# Minibinder design review: galactose oxidase

The target is galactose oxidase from Acidobacteriota, possibly a single domain of it.

Target sequence: MGAIILGRPNDSRIIASGFSEIGRSAIEAWFPTSMTNVPSARSGHTAVWTGTEMIIWGGSTLIIGGFTNTGARYDPTTDTWRPISTTNAPSPRSNHTAVWTGTEMIIWGGIGLLGPLNTGARYDPATDTWRPISTTNAPSPRSNHTAVWTGTEMIIWGGSDSRGPLNTGARYNPATDTWTPISTTNAPSARSAHTAIWTGSEMIIWGGAGSGGTRTNTGGRYDPRTDSWRPVSTTGAPSARSHHTAVWTGSVMIVWGGINNIDFLATGGRYDPARDSWSAMSTANAPDGRSQHTAVWTGSEMLIWGGTNLNGAQSSGGRYDPRANSWSSFTSSNAPSARSGHTAIWTGTEMVIWGGIGPLNTGGRLGFLSFYRKN

Starting binder: MDIFKHLDNSEEFKEYMIELMEWARKNYSGEAMKHLDEYFEEIINGNAYIDWDMFDLFGTYLNVFIKKQGK

This is the structural model for those sequences.
Amino acid sequence: MGAIILGRPNDSRIIASGFSEIGRSAIEAWFPTSMTNVPSARSGHTAVWTGTEMIIWGGSTLIIGGFTNTGARYDPTTDTWRPISTTNAPSPRSNHTAVWTGTEMIIWGGIGLLGPLNTGARYDPATDTWRPISTTNAPSPRSNHTAVWTGTEMIIWGGSDSRGPLNTGARYNPATDTWTPISTTNAPSARSAHTAIWTGSEMIIWGGAGSGGTRTNTGGRYDPRTDSWRPVSTTGAPSARSHHTAVWTGSVMIVWGGINNIDFLATGGRYDPARDSWSAMSTANAPDGRSQHTAVWTGSEMLIWGGTNLNGAQSSGGRYDPRANSWSSFTSSNAPSARSGHTAIWTGTEMVIWGGIGPLNTGGRLGFLSFYRKN
Amino acid sequence: MDIFKHLDNSEEFKEYMIELMEWARKNYSGEAMKHLDEYFEEIINGNAYIDWDMFDLFGTYLNVFIKKQGK
Repeated sequence: MGAIILGRPNDSRIIASGFSEIGRSAIEAWFPTSMTNVPSARSGHTAVWTGTEMIIWGGSTLIIGGFTNTGARYDPTTDTWRPISTTNAPSPRSNHTAVWTGTEMIIWGGIGLLGPLNTGARYDPATDTWRPISTTNAPSPRSNHTAVWTGTEMIIWGGSDSRGPLNTGARYNPATDTWTPISTTNAPSARSAHTAIWTGSEMIIWGGAGSGGTRTNTGGRYDPRTDSWRPVSTTGAPSARSHHTAVWTGSVMIVWGGINNIDFLATGGRYDPARDSWSAMSTANAPDGRSQHTAVWTGSEMLIWGGTNLNGAQSSGGRYDPRANSWSSFTSSNAPSARSGHTAIWTGTEMVIWGGIGPLNTGGRLGFLSFYRKN
Repeated sequence: MDIFKHLDNSEEFKEYMIELMEWARKNYSGEAMKHLDEYFEEIINGNAYIDWDMFDLFGTYLNVFIKKQGK
């Protein structure tokens, strides 16, 4: 009859001490990401989940010029990092976008040493190779735009350049390496720090900051099959804001947090595109208002983590259940240090946080402790 | 004070952002001011080019900070 103890999943020290891992507990815990072969500290980088690995790329390192063209792949099951090739990689940049196509990561836009960029590339992790993407009919150079993957095309929209916010975009088809500009007829007004999600049939744009820093509670629904826009209702919408987050649940878009000219926001809303209607989110037990946090959708709950407000960077977060319209907590014990400008991905079982303003080369996985039994 | 003055001109708003922060340091103190100053220093030191969004975000943080004085 062996003793039972708790530890991190796949803990080689516990296994070497004569224990066998016998199952997952219900006890949530943070596990730090490995510091072995870790990429250099950065913020303004991107992260995508491939189904097996997190790929991070680019960003700003706070060294002269600040930008990097390096990245790495993180395997959460082994807690290991390996670098990705820089051969033919896009030029060093931050505040670009990344999407995962199912086989490749596509990087586009952002800001580099000489300003905004209209270039990008495709990274194939199976071969560790980069290929550039066409600039013909690409959107104008920009950063802080949004990107979504439709299953066949990447859609770029909005963002800003040195003269301010943009209301233009384009669809990129990697099968043909071609760009098709998006209609501006009935498009949302020019904006940056908005959100975009893909519903399976439409891209929904919401919120953001326009010329002169004016926040909006408006949005648009873009249908790539018809190249047309229709508005998102403002009836019952969350107040005008930017630097909020959005997730798609399969049926509603959830927006939460962000900032306006009055405060950091702890409010949000649920938008149902089938009805073009908003439902309010509970604020009971909601995390403190914040901006530059992250949000992921687990399949049943939205997890938010980190960000900043006037109390400084946050190492806290929350879980939101849209069916119950309720907030609950998750552990802050051993959470990554308080930060903003980090990335988050959902693996199917864990939220993985990495990097951020500092800059930081640390992160964590929010998962569950494992039971171990003495052999 | 028009915190968003020059927002649509990247070279002017970097210089103005520096002026705004110098003004804020002279007029305010406390823990919230310290956090704002640390955030500003990370932004300015992390990039050779400061884009519209970074200045808008910083200006917005400063504006919220100013409005919260006296609470």

Every structure and change in binding described here is predicted, not measured.

## Helices 2 and 3 around target L310

The first variant combines H35->N and K67->R. In helix 2, binder H35 hydrogen-bonds to the target's N311 backbone and rests against N311 and G312; in helix 3, K67 only grazes target N261 and I262. The pair is predicted to improve binding greatly and becomes the parent sequence. N35 bonds to the backbone of target L310 and keeps the G312 contact, while R67 settles against I262. A compact amide may suit that backbone better than a ring, but neither mutation can be credited alone.

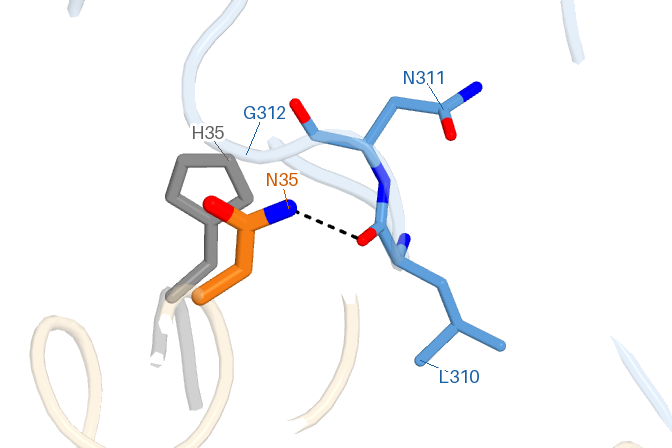
H35->N beside target L310, N311 and G312, with the old side chain gray, the new one orange and target residues blue, as in the other close-ups. In every panel, a dashed line is a polar contact in that particular model; the text follows the consensus of the predictions, so the two can differ.

F65->Y adds a hydroxyl to a helix 3 residue that brushes target L310. The likely effect is that predicted binding gets much weaker. Y65 does lean on L310, but binder N35 loses its backbone hydrogen bond and E42 leaves target I357. A polar tip beside the leucine may be enough to shift helix 2.

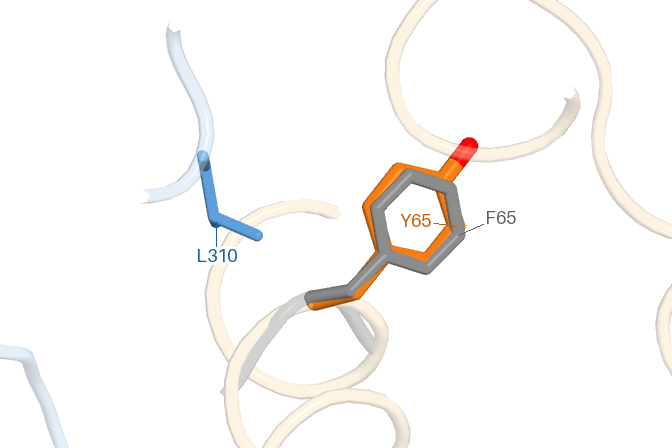
F65->Y beside target L310.

Next, F65->N accompanies L7->S, in an early binder loop where L7 skims target S162. In the prediction, the pair seems to diminish affinity sharply, and the binder cannot be placed reliably. Both mutations trade a hydrophobic side chain for a small polar one, which could undermine the binder's own core as well as the interface.

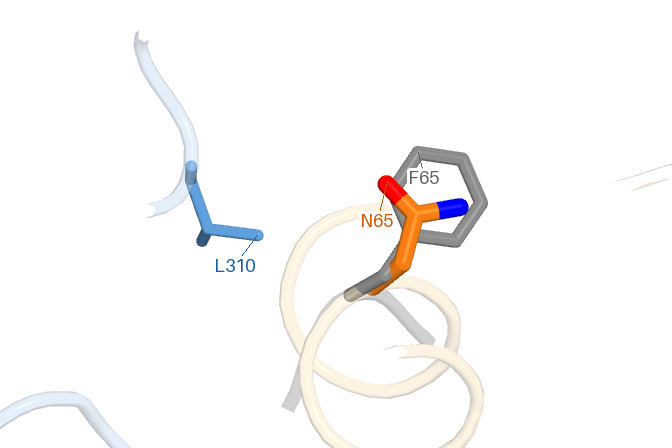
F65->N beside target L310.

## Helix 2 and its neighbors along the target's loops

Binder Y39, in helix 2, hydrogen-bonds to target Q292, and L57, in helix 3, lies against Q292 and H243. Here's what Y39->F with L57->K is expected to do: lower affinity steeply. No dependable binding mode emerges. Losing the hydroxyl removes a hydrogen bond, and lysine puts a charge where leucine fitted; either could be responsible.

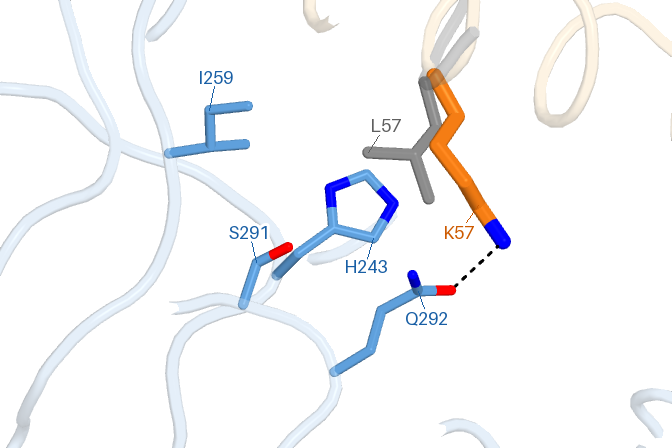
L57->K among target H243, I259, S291 and Q292.

Consider G46->P, at a helix 2 glycine that only just reaches target S60 and T61. It is predicted to leave binding about the same, and the parent sequence stays. P46 makes no consistent target contact, though binder D51 gains a hydrogen bond to target N95. The position appears peripheral enough to tolerate a rigid residue.

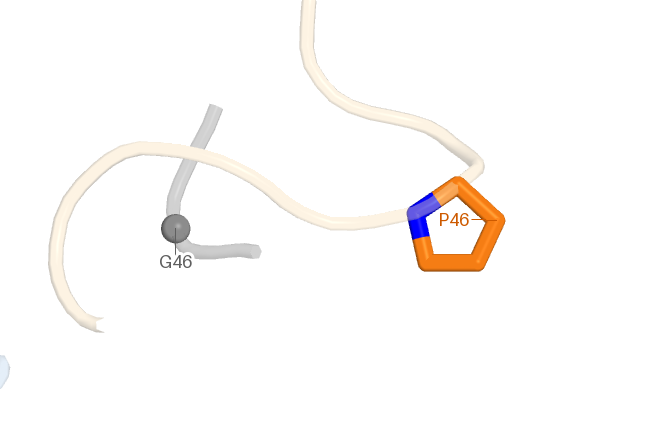
G46->P, with the old binder laid onto the new pose and no target residue near enough to draw.

E42->M changes a helix 2 residue touching target I357, and V64->H changes a helix 3 valine nestled among target I259, I262, D263, F264 and L310. The predicted effect is that binding gets much weaker, with no trustworthy pose. Histidine may be too large and polar for that mostly hydrophobic pocket, although the methionine's share is unknown.

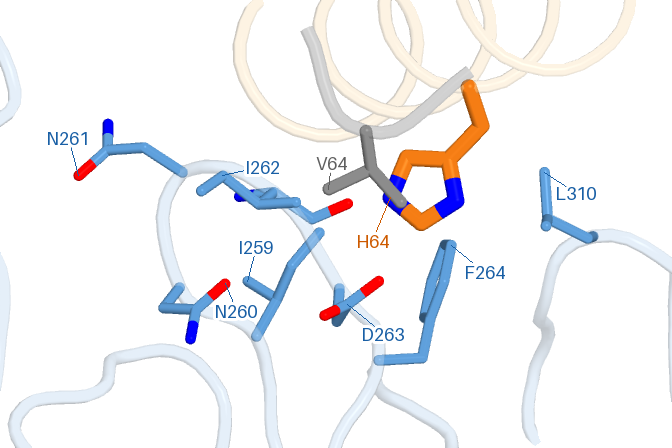
V64->H among target I259, I262, D263, F264 and L310.

N35->V and L57->V replace the binder's hydrogen-bond donor to the target L310 backbone and its contact with H243 and Q292. Together they seem to diminish predicted affinity greatly. V35 cannot form that bond and only hovers near target N309 to G312, while the shorter V57 keeps H243 but loses Q292. Both losses plausibly contribute.

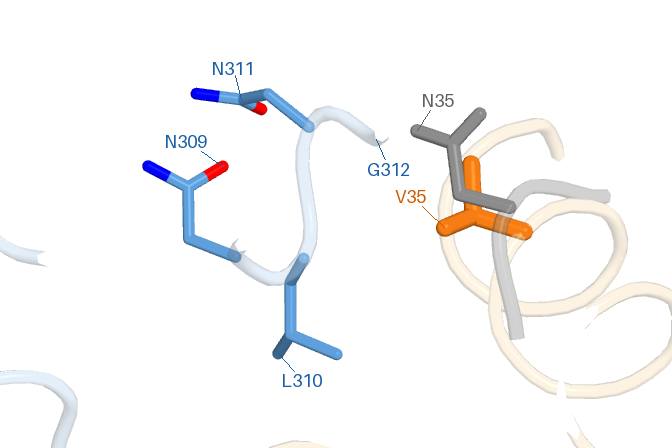
N35->V beside target N309, L310, N311 and G312.

Y39->S removes the binder tyrosine bonded to target Q292, while A48->F enlarges a loop residue lightly touching target G65, G66, F67 and L113. Here's what the pair does in the model: it lowers affinity substantially. F48 lies against target I64, G65, F67 and L113, but S39 holds no lasting contact, and binder Y49 loses target L114. Either the added hydrophobic contact fails to repay the missing tyrosine, or the ring itself crowds the loop.

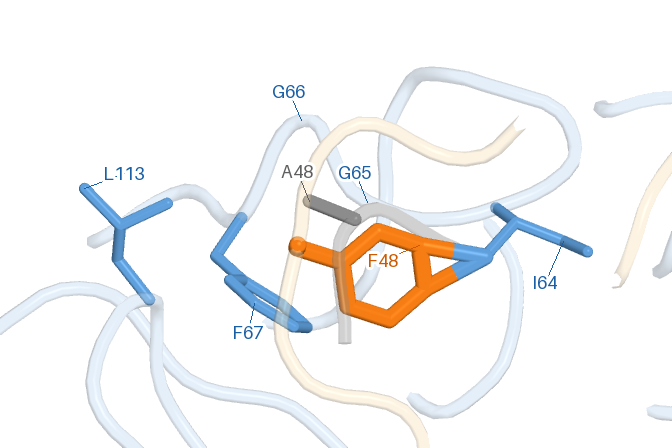
A48->F against target I64, G65, G66, F67 and L113.

## The binder's aspartates and the target's polar center

Consider D53->N with D56->P, both early in helix 3. Binder D53 touches target N144 and hydrogen-bonds to S192 and H243, while D56 forms a salt bridge with target R215. Predicted binding worsens severely, and the binder's placement becomes uncertain. Two negative charges disappear, and proline may also distort the helix.

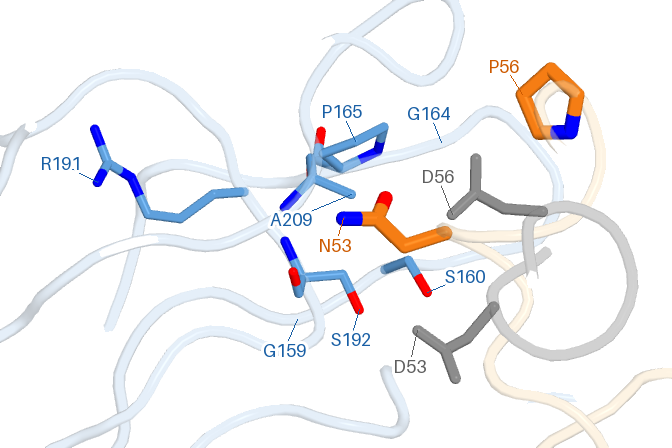
D53->N and D56->P, laid onto the parent's pose, with target S160, G164, P165, S192 and A209.

N35->S shortens the binder residue bonded to the target L310 backbone, and D51->E lengthens a loop residue bonded to target S143 and N144. The expected effect is that binding gets weaker. S35 keeps its bond but loses target G312, while E51 keeps its partners and adds target N95 and I111. The contacts do not readily explain the decline.

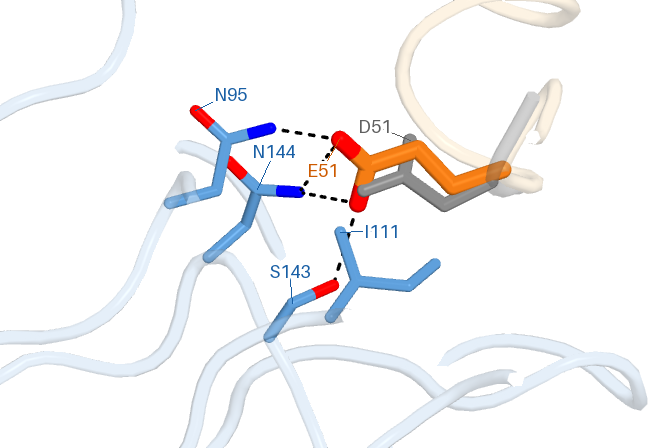
D51->E among target N95, I111, S143 and N144.

E42->W puts a large ring at the binder's contact with target I357, and D53->L removes the carboxylate bonded to target S192 and H243. The combination seems to diminish modelled affinity. W42 covers target I357 and G358, and L53 fits against N144, A193 and H243 without hydrogen bonds. Burying those polar groups without a partner may cost more than the added contact returns.

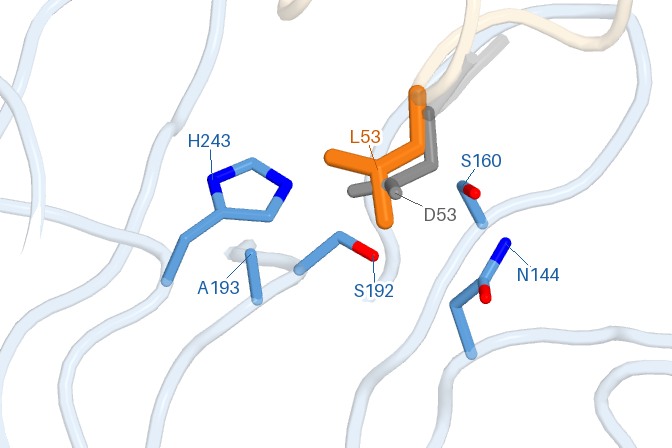
D53->L among target N144, S160, S192, A193 and H243.

D56->G strips away the binder side chain paired with target R215. Here's what it is expected to do: lower affinity. G56 scarcely reaches R215, and binder W52 loses contact with target S192. This lone mutation suggests that the salt bridge matters, though glycine could also loosen helix 3.

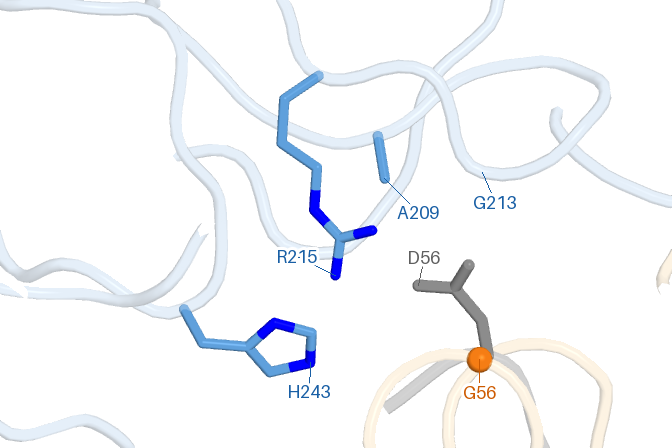
D56->G near target A209, G213, R215 and H243.

## Binder loops and helices along the target's rim

Consider F4->L, in a binder loop that grazes target N261, together with N35->L, at the hydrogen bond to the target L310 backbone. Binding is predicted to worsen considerably. L4 meets target G213, L35 is left with a faint touch on I357, and binder T60 and N63 lose their hold on target N261. As with valine, a nonpolar residue at 35 gives up the backbone bond, a plausible cause, though again it is not tested alone.

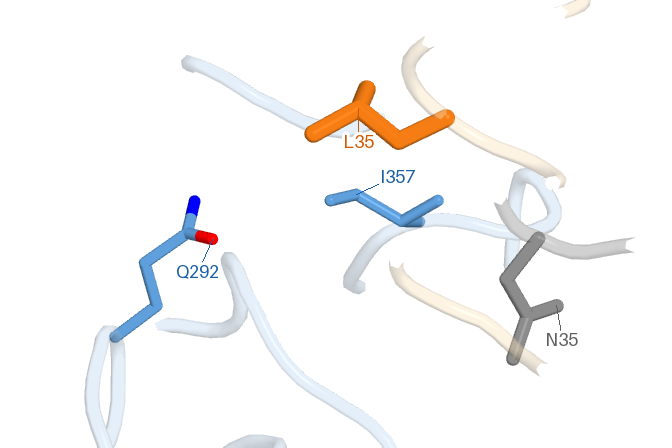
N35->L near target Q292 and I357, with the old binder laid onto the new pose.

D56->P and V64->K alter the binder's salt bridge to target R215 and its valine in the pocket around target I259, F264 and L310. The computed effect is that binding gets far weaker, and no convincing pose results. A proline within the helix and a charge among hydrophobic residues could each be disruptive.

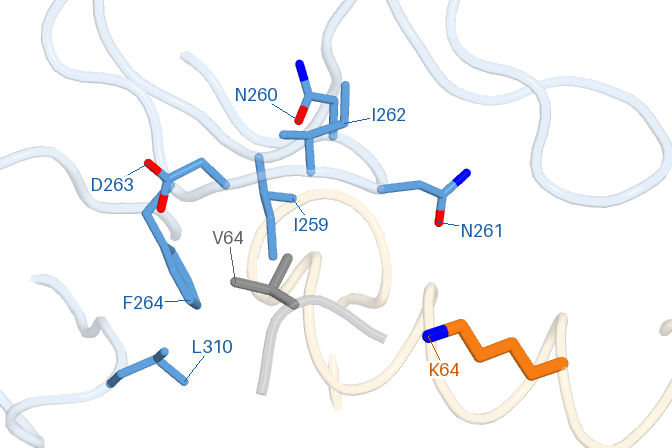
V64->K, laid onto the parent's pose, among target I259, I262, D263, F264 and L310.

A48->P returns to the binder loop residue in light contact with target G65, G66, F67 and L113. It seems to enhance predicted affinity, and this variant becomes the parent sequence. P48 sits against G66, F67 and L113, and binder D51 gains a hydrogen bond to target N95. Proline probably supplies a compact nonpolar surface while steadying the loop that leads into helix 3.

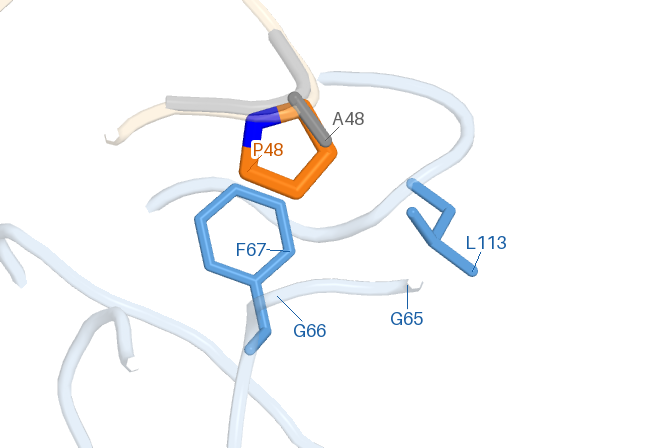
A48->P against target G65, G66, F67 and L113.

F65->I and R67->Y change helix 3 residues that now rest on target L310 and I262, respectively. Here's what the pair does in the prediction: it raises affinity, so both are kept. Each new residue retains its partner, while binder A32 gains contact with target L310 and K68 with D263. Isoleucine and a tyrosine ring may match these aliphatic side chains better, but their contributions cannot be separated.

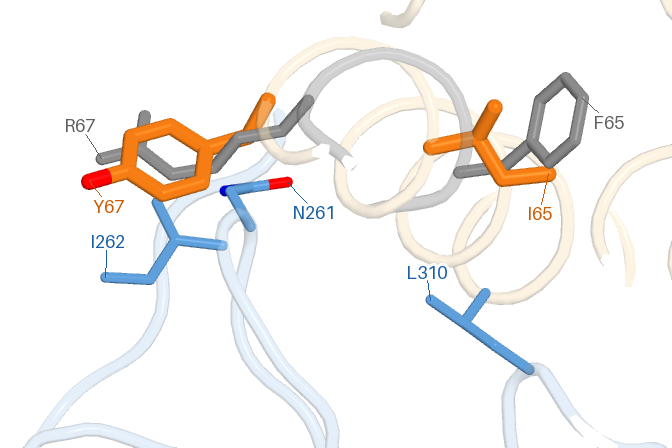
F65->I and R67->Y beside target N261, I262 and L310.

## What the target wants from a binder

The best design carries H35->N, A48->P, F65->I and K67->Y. It is predicted to bind far better than the starting binder, with a confidently modelled interface.

Final binder: MDIFKHLDNSEEFKEYMIELMEWARKNYSGEAMKNLDEYFEEIINGNPYIDWDMFDLFGTYLNVIIYKQGK

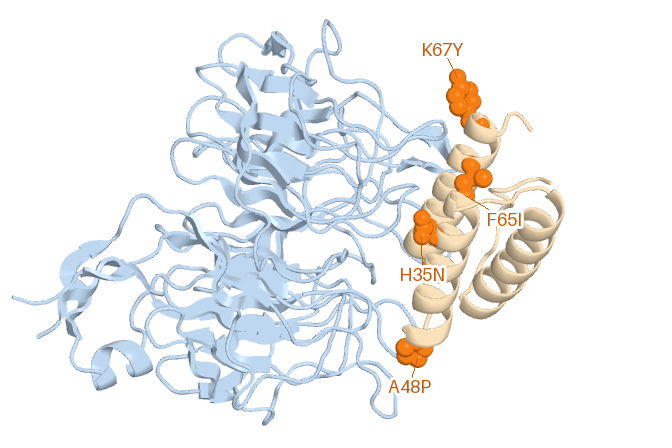
The final complex, with the target pale blue, the binder pale orange and side chains that differ from the start shown as orange spheres.

The predictions favor polar partners for the target's center: binder D51 at N95, S143 and N144, D53 at H243, and D56 at R215. Around them, they favor nonpolar contact, with binder P48 on target F67 and L113, L57 on H243, and V64 in the I259 and F264 pocket. Binder I65 and Y67 cover target L310 and I262, and N35 offers a small amide to the target's L310 and N311 backbone. Binder Y49, W52, T60 and Y61 also carry much of the interface but are never mutated, so their preferences are untested.

The clearest predicted penalties are for tyrosine at binder 65 and glycine at 56. On evidence from paired mutations only, the predictions also disfavor nonpolar residues at 35, an uncharged residue at 53, proline at 56, lysine or valine at 57, and large polar residues at 64. The same goes for replacing binder Y39, although its bond to target Q292 is not among the final contacts. Added contact alone does not ensure better predicted binding: the favored side chains match the local polarity and leave neighboring hydrogen bonds in place.